# Tuning a nanobody against a Marivivens monooxygenase

The target was the antibiotic biosynthesis monooxygenase from Marivivens.

Target sequence: MYKFIISIDCLPGTRGKILERAPEAQAATRAEEGCIQYDFFACTDKPDRLVFVETGVDQAAHDFHMEQQHTKDFIAYHEQFNEKLVFETINVASGE

Starting nanobody, numbered sequentially along the chain: QVQLVESGGGLVQAGGSLRLSCAASGRTLDEHINGWFRQAPGKERDIVAAIYEWLGVTYYADSVKGRFTISRDNAKNTVYLQMNSLKPEDTAVYYCNAKLYEDDGSEMYTSWGQGTQVTVSS

Predicted complex (target, then binder):
């Protein structure tokens, strides 16, 4: 299992442009067999800040996700509106 | 850090062409997205085109598709925007940018050029 938290500070006034495409990105990614979570969150009091959480079953699932055209297109789209991005790898202990 | 310097702007008649250049110094551009944005008077800075070389992806705003082409010359650390069939609506200050990752890959920052004016007369 992998979990990433991606925090984005958007260029002023551009968070809405990313969020308009988020439902499409969520639907396409959640349809991938190895996807557990792919959720976007808007910061309630910082209008240019958003976070998304990626959780998947293993590295092969993440590699597959990164190879999909919808993933490449969405990355190319949203990164142009990013002022700063922080990528955090979350180590999730296996319960059993 | 990277320094970005745009050039190639100017005055051109509608239907004409310009090629913008964005020269980078400092870090290389090989693995960073380079985008072009524009800002018309009284409007916010808006996306024009971006190139994401390691993914093999190029993005264009709908308003410029088929008319503009973004490209990179890694040997010269330069990104280009070829603008054909220019319209008065394309009048703006054009900015290039680069996405810079920290060595450990945990953070990305955007660096901007100073901008170059493009004016398209009718």
């Amino acid at each position: 299992m992998y979990k990433f938290i991606i925090s984005i500070d958007c260029l002023p006034g551009t968070r809405g442009k990313i969020l308009e495409r988020a439902p499409e990105a969520q639907a396409a990614t959640r349809a991938e067999e190895g996807c557990i979570q792919y959720d976007f969150f808007a910061c309630t009091d910082k209008p240019d800040r958003l976070v998304f959480v990626e959780t998947g079953v293993d590295q092969a699932a993440h590699d597959f996700h990164m190879e999909q055209q919808h993933t490449k297109d969405f990355i190319a789209y949203h990164e142009q509106f990013n002022e700063k991005l922080v990528f955090e790898t979350i180590n999730v202990a296996s319960g059993e | 850090q990277v320094q970005l310097v745009e050039s190639g702007g100017g005055l051109v008649q509608a239907g004409g062409s310009l090629r913008l250049s964005c020269a980078a110094s400092g870090r290389t551009l090989d693995e960073h997205i380079n985008g072009w944005f524009r800002q018309a008077p009284g409007k916010e800075r808006d996306i024009v085109a971006a190139i994401y070389e390691w993914l093999g992806v190029t993005y264009y705003a709908d308003s410029v598709k088929g008319r503009f082409t973004i490209s990179r010359d890694n040997a010269k650390n330069t990104v280009y925007l070829q603008m054909n069939s220019l319209k008065p609506e394309d009048t703006a200050v054009y900015y290039c940018n680069a996405k810079l990752y920290e060595d450990d890959g945990s953070e990305m920052y955007t660096s901007w050029g100073q901008g170059t004016q493009v004016t398209v007369s009718s």

All structures and effects on binding here were computed from a model's assessment of the interface, and none was measured.

## CDR1 and the CDR3 strand

With H32T, I33L and E107I, the binder's predicted hold on the target tightened. Binder Ile33 had only grazed target Glu79, whereas Leu33 rested against both Glu79 and Gln80 on the target helix. Binder Glu107 had leaned on target Val86, while Ile107 just brushed the strand from Lys84 to Val86. Position 32 made no lasting contact either way.

Elsewhere, binder Lys99 gained contact with target Gln80 and binder Trp112 formed a hydrogen bond to target Glu83, though some packing on target Ile75 and Lys84 was lost. A closer fit to the helix may explain the gain, but no replacement was tested alone. All three entered the baseline, the design on which further variants were built.

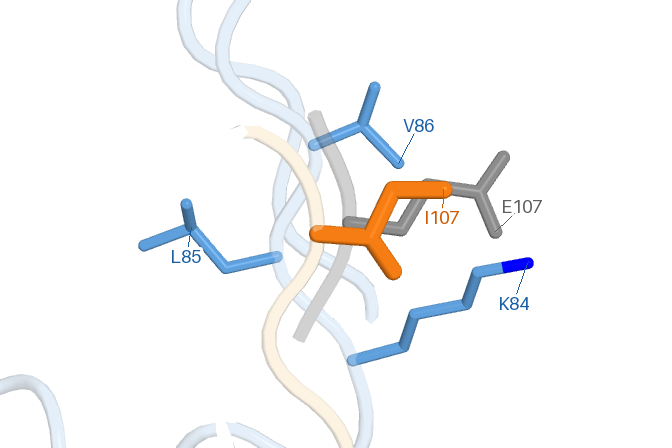
E107I beside target Lys84, Leu85 and Val86, with the old side chain gray, the new one orange and target residues blue. Dashes in these pictures mark polar contacts in a single prediction; some don't hold up in repeat predictions, and the text doesn't count them.

When L33F and I107L were made, the binder was predicted to bind far worse. The model could no longer place it reliably, so there were no new contacts to read. A rigid phenyl ring may have been too bulky where Leu33 met target Glu79 and Gln80, though the change at 107 could also have contributed.

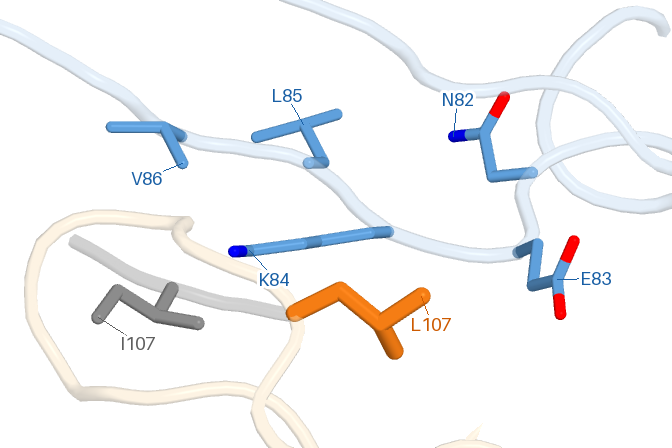
I107L alongside target residues Asn82 to Val86.

L33R, Y52M and T110H in the binder: predicted to be about level with the baseline. Binder Arg33 formed a salt bridge with target Glu79 but gave up Gln80, and Met52 covered target Ala76 as tyrosine had. Binder Thr110 had hydrogen-bonded to the backbone of target Asn82 and Glu83; His110 kept a bond to Glu83 but lost the main-chain pairing there.

Binder Ile107 gained a backbone bond with target Leu85, while binder Lys99 let go of target Gln80 and Asn82. The gains and losses seem to have cancelled, and the replacements were not kept.

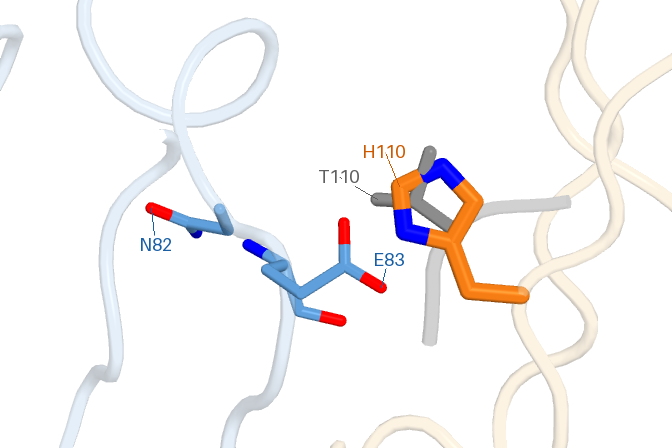
T110H next to target Asn82 and Glu83.

## CDR2 and CDR3 around the target helix

Our model suggested that Y59F with T110I severely hindered recognition of the target, leaving no dependable placement. Binder Tyr59 had lain against target Gln80, and phenylalanine keeps its ring but lacks its hydroxyl. Isoleucine likewise lacks the hydroxyl with which Thr110 could bond to the target backbone. Either polar group might have mattered.

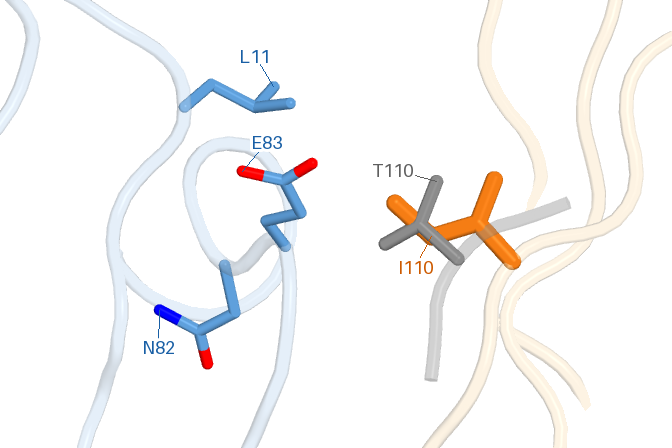
T110I near target Leu11, Asn82 and Glu83.

Against the target, the L55P, Y59Q and Y109F form was predicted to perform far worse than the baseline, and its position was uncertain. Binder Leu55 had touched target Lys72, while Tyr109 only skimmed target Glu83 and Lys84. Proline could have distorted CDR2, and glutamine at 59 removed an aromatic surface from beside target Gln80.

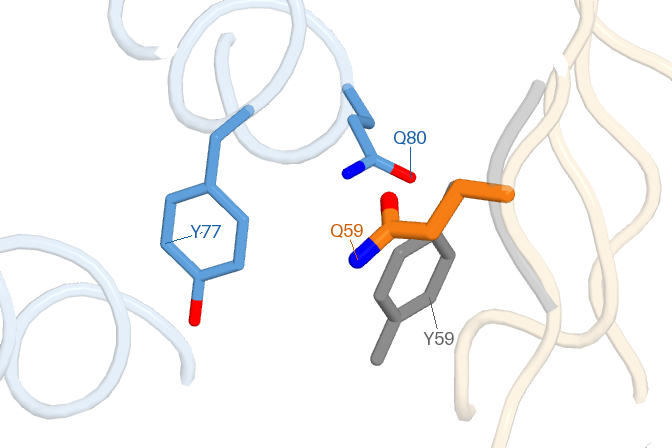
Y59Q laid onto the earlier design's pose, with target Tyr77 and Gln80.

With Y101F, E102D and S106G, the modelled hold loosened sharply, and no trustworthy complex emerged. Phenylalanine could not make the hydrogen bond from binder Tyr101 to target Glu79. Glycine may have made the chain too flexible where Ser106 paired with the backbone of target Phe87. Binder Glu102 had no stable partner on the target. The effects could not be separated, so this did not show that the tyrosine's bond was required.

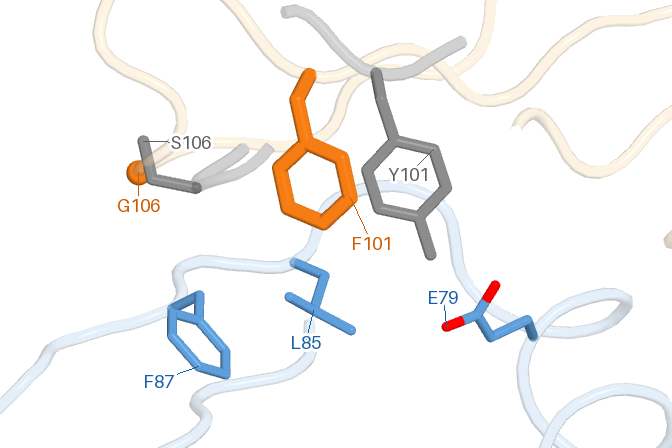
S106G and Y101F with target Glu79, Leu85 and Phe87.

Once Y59W, Y101F and G105T were made, the binder was expected to bind far worse, and the model found no convincing arrangement. Tryptophan might have crowded target Gln80, where Tyr59 had fitted. Binder Gly105 scarcely met target Phe87, but a branched threonine could have restricted the CDR3 turn. Y101F again came with other changes, leaving its share unknown.

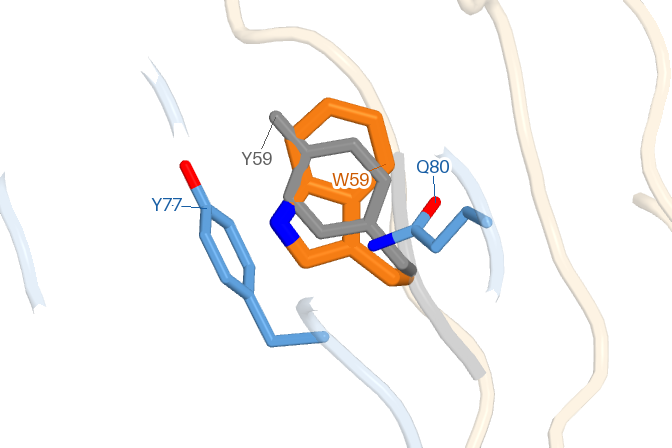
Y59W superimposed on the earlier design's pose, beside target Tyr77 and Gln80.

L55P and K99R in the binder: by prediction, a much poorer binder than the baseline. Binder Lys99 had hydrogen-bonded to the backbone of target Glu79 and Asn82. A compact ammonium group suits the exposed carbonyls at the end of a helix, and arginine's broad, flat tip may not fit there. With no reliable structure, however, the proline in place of Leu55 was just as plausible a cause.

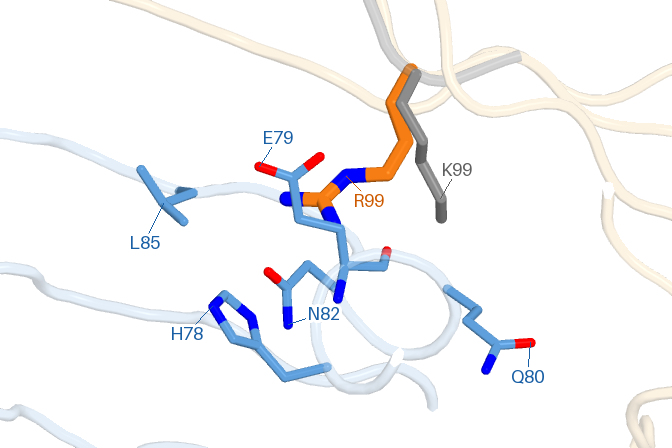
K99R laid onto the earlier design's pose, near target Glu79, Gln80 and Asn82.

The model indicated that Y59I with K99R greatly hindered recognition, and it could not settle on a binding position. Binder Tyr59 and Lys99 had both pressed against target Gln80, so this pair may have disturbed that residue's surroundings from CDR2 and CDR3 at once.

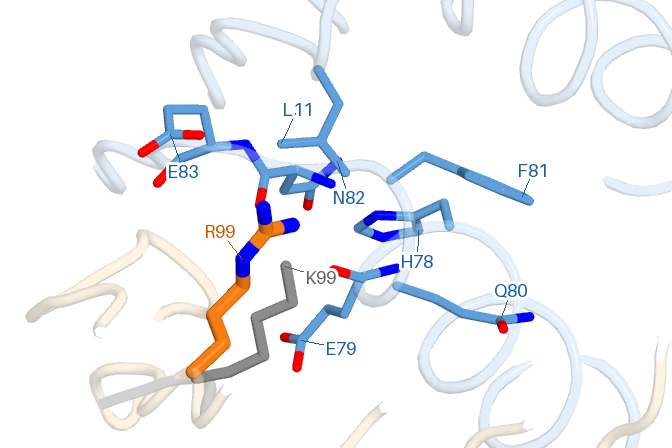
K99R overlaid on the earlier design's pose, with target Leu11 and His78 to Glu83.

Against the target, the L55W, Y59T and T110N form did far worse than the baseline in the calculation, and its contacts could not be assigned. Threonine was probably too short to replace the Tyr59 ring against target Gln80. Tryptophan added bulk at the position facing target Lys72, and asparagine, although polar, may not have reproduced the bonding geometry of Thr110.

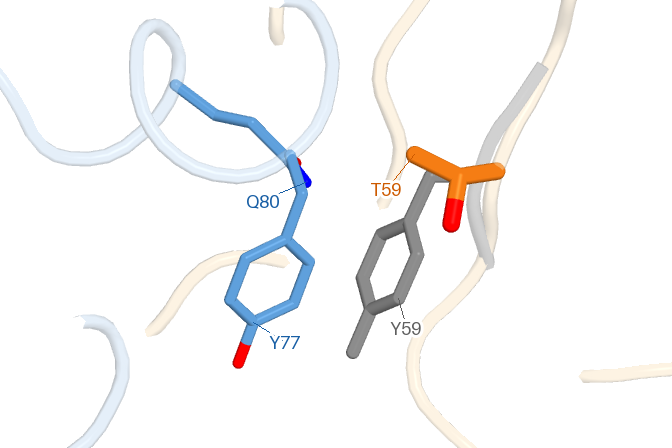
Y59T placed on the earlier design's pose, near target Tyr77 and Gln80.

With L33N, K99R and M108P, the predicted hold weakened greatly, leaving the complex unresolved. Binder Met108 had nestled against target Asn82 and Leu85 and paired with the Leu85 backbone. Proline has no amide hydrogen and tends to break such strand pairing. The other replacements altered contacts at target Glu79 and Gln80, so several causes were possible. The baseline remained the first variant.

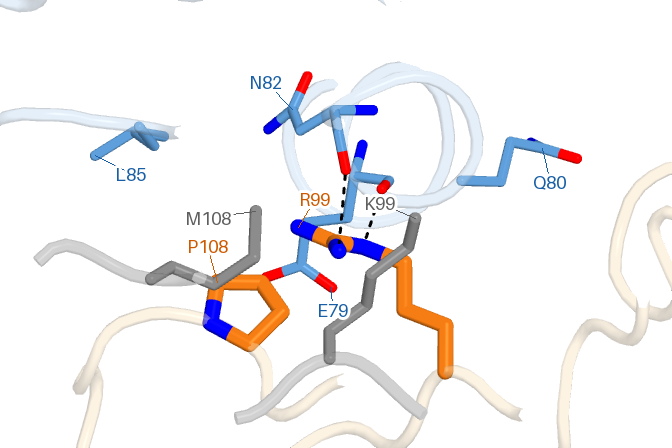
K99R and M108P with target Glu79, Gln80, Asn82 and Leu85.

## The CDR2 face at target Ala76 and Gln80

When A50S and Y52H were made, the binder was predicted to bind far better. Binder Ala50 had hardly reached target Gln80, but Ser50 both lay against it and hydrogen-bonded to it. His52 kept tyrosine's contact with target Ala76, and binder Tyr59 regained one with target Tyr77.

A small hydroxyl probably gave the glutamine a polar partner without crowding its neighbours, although the smaller ring at 52 may have helped too. Both replacements joined the baseline.

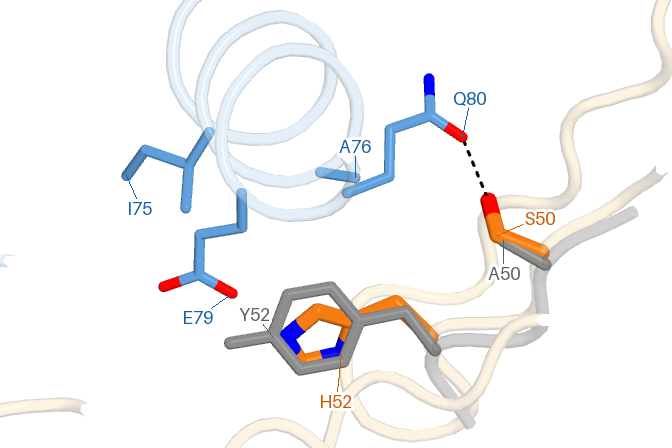
Y52H and A50S facing target Ile75, Ala76, Glu79 and Gln80.

## CDR3 around target Leu85

Y101W and S106K in the binder: likely a better binder than the baseline, according to the model. Trp101 exchanged tyrosine's hydrogen bond and packing at target Glu79 for contact with target Leu85, a good match for a large, mostly nonpolar ring. That hydrogen bond was therefore dispensable here. Lys106 preserved serine's backbone bond with target Phe87, which needs no particular side chain. Both replacements were carried forward.

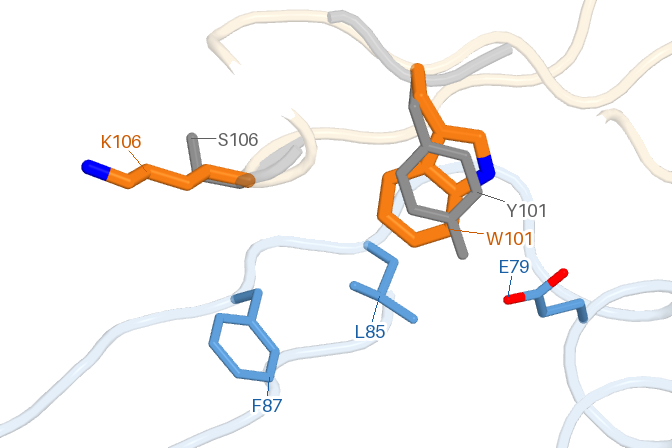
S106K and Y101W near target Glu79, Leu85 and Phe87.

Our model suggested that M108L with Y109T left recognition about the same. Binder Leu108 retained methionine's packing and backbone bond at target Leu85, while trading target Asn82 for Glu79. Position 109 stayed at the fringe as either residue. Keeping the strand pairing plausibly explained the tie, and the baseline was not changed.

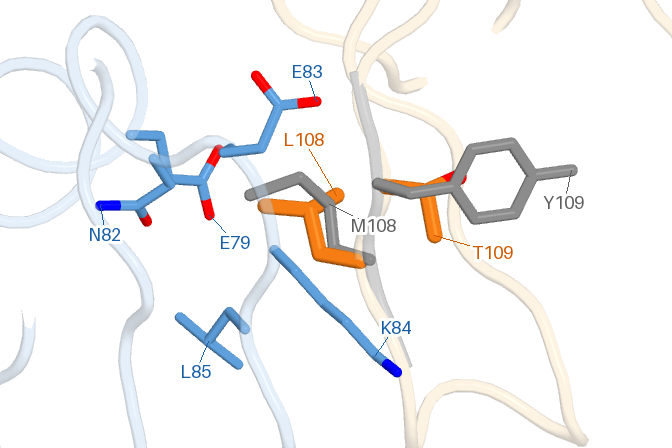
M108L and Y109T beside target Glu79 and Asn82 to Leu85.

Against the target, the N34V, W54K and M108L form was computed to perform better than the baseline, and replaced it. Binder Leu108 made the same shift as before, and positions 34 and 54 had no persistent target contact before or after. The contacts did not explain the gain; an indirect effect on loop shape was one possibility.

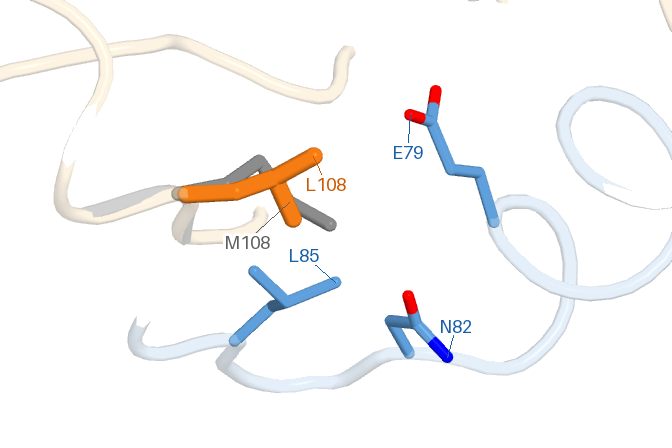
M108L among target Glu79, Asn82 and Leu85.

## The side chains surrounding target Gln80

With S50A, G56D and V57I, the computed hold loosened drastically, and the binder had no credible placement. Alanine removed the hydroxyl through which Ser50 had bonded to target Gln80, consistent with that bond being valuable. Still, losing the flexible Gly56 could have strained CDR2, and isoleucine could have been too large where Val57 met target Ala76.

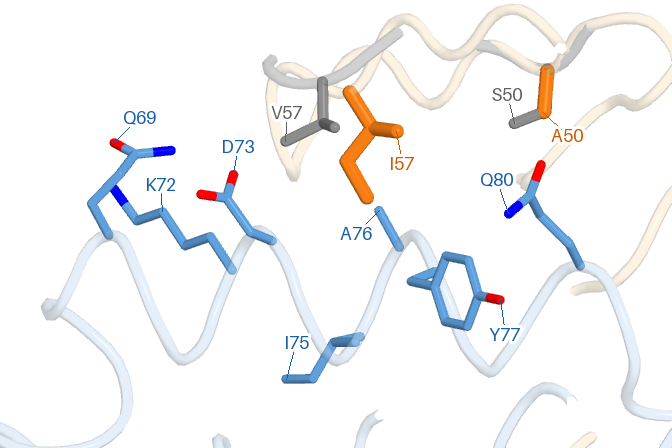
V57I and S50A laid onto the earlier design's pose, along target Lys72, Ala76, Tyr77 and Gln80.

When K99Q and L108Y were made, the binder was expected to bind far worse. Binder Lys99 had bonded to the backbone of target Glu79, Gln80 and Asn82, whereas neutral Gln99 reached only Glu79. Tyr108 kept leucine's contacts and added packing and a hydrogen bond at target Asn82, and its neighbours gained contact with target Lys84 and Val86. Those additions may have failed to offset the lost charge at the helix end, or the tyrosine may have carried its own cost.

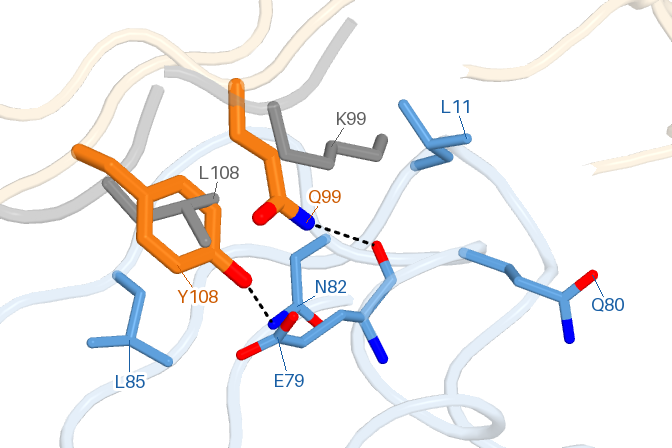
L108Y and K99Q with target Glu79, Gln80, Asn82 and Leu85.

L33I and S50T in the binder: predicted to be a poorer binder than the baseline, and not kept. Thr50 preserved the bond to target Gln80, but Ile33 touched target Ala76 and Glu79 where leucine had touched Ala76 and Gln80. Binder His52 also lost a hydrogen bond to target Glu79, and binder Leu55 lost contact with target Ile75. Both new side chains branch close to the backbone, which may have nudged the loops out of position.

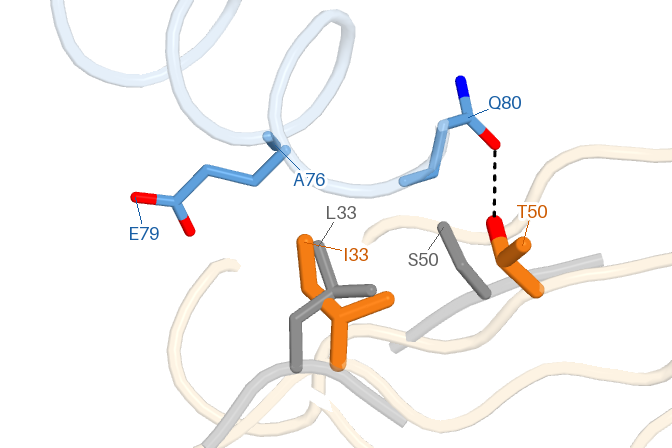
L33I and S50T next to target Ala76, Glu79 and Gln80.

## The whole interface

The best design carried H32T, I33L, N34V, A50S, Y52H, W54K, Y101W, S106K, E107I and M108L. It was predicted to bind far better than the start, with a confidently modelled interface.

Final sequence: QVQLVESGGGLVQAGGSLRLSCAASGRTLDETLVGWFRQAPGKERDIVASIHEKLGVTYYADSVKGRFTISRDNAKNTVYLQMNSLKPEDTAVYYCNAKLWEDDGKILYTSWGQGTQVTVSS

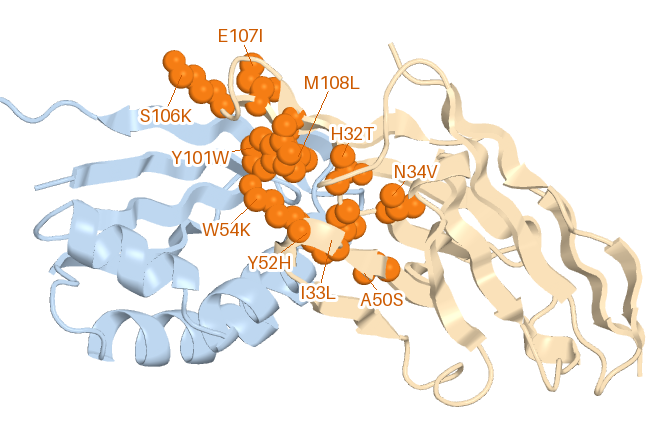
The whole final complex, with the target pale blue, the binder pale orange and side chains that differ from the start as orange spheres.

The predictions favored a binder that surrounded target Gln80 at the end of the helix. That meant leucine at binder position 33, a small hydroxyl at 50, tyrosine at 59 and lysine at 99 to bond to the target backbone, with His52, Leu55 and Val57 lying along the helix. On the target strand, they favored backbone pairing through binder positions 106, 108 and 110, with threonine at 110 and nonpolar cover for target Leu85 from tryptophan at 101 and leucine or methionine at 108. Framework Phe37 and Trp112 covered target Leu11.

They disfavored variants that replaced Tyr59 or Lys99, put proline at 55 or 108, placed phenylalanine at 33 or 101, or altered Ser50. Each of those changes came with others, so they are risks to avoid whose individual costs remain unknown.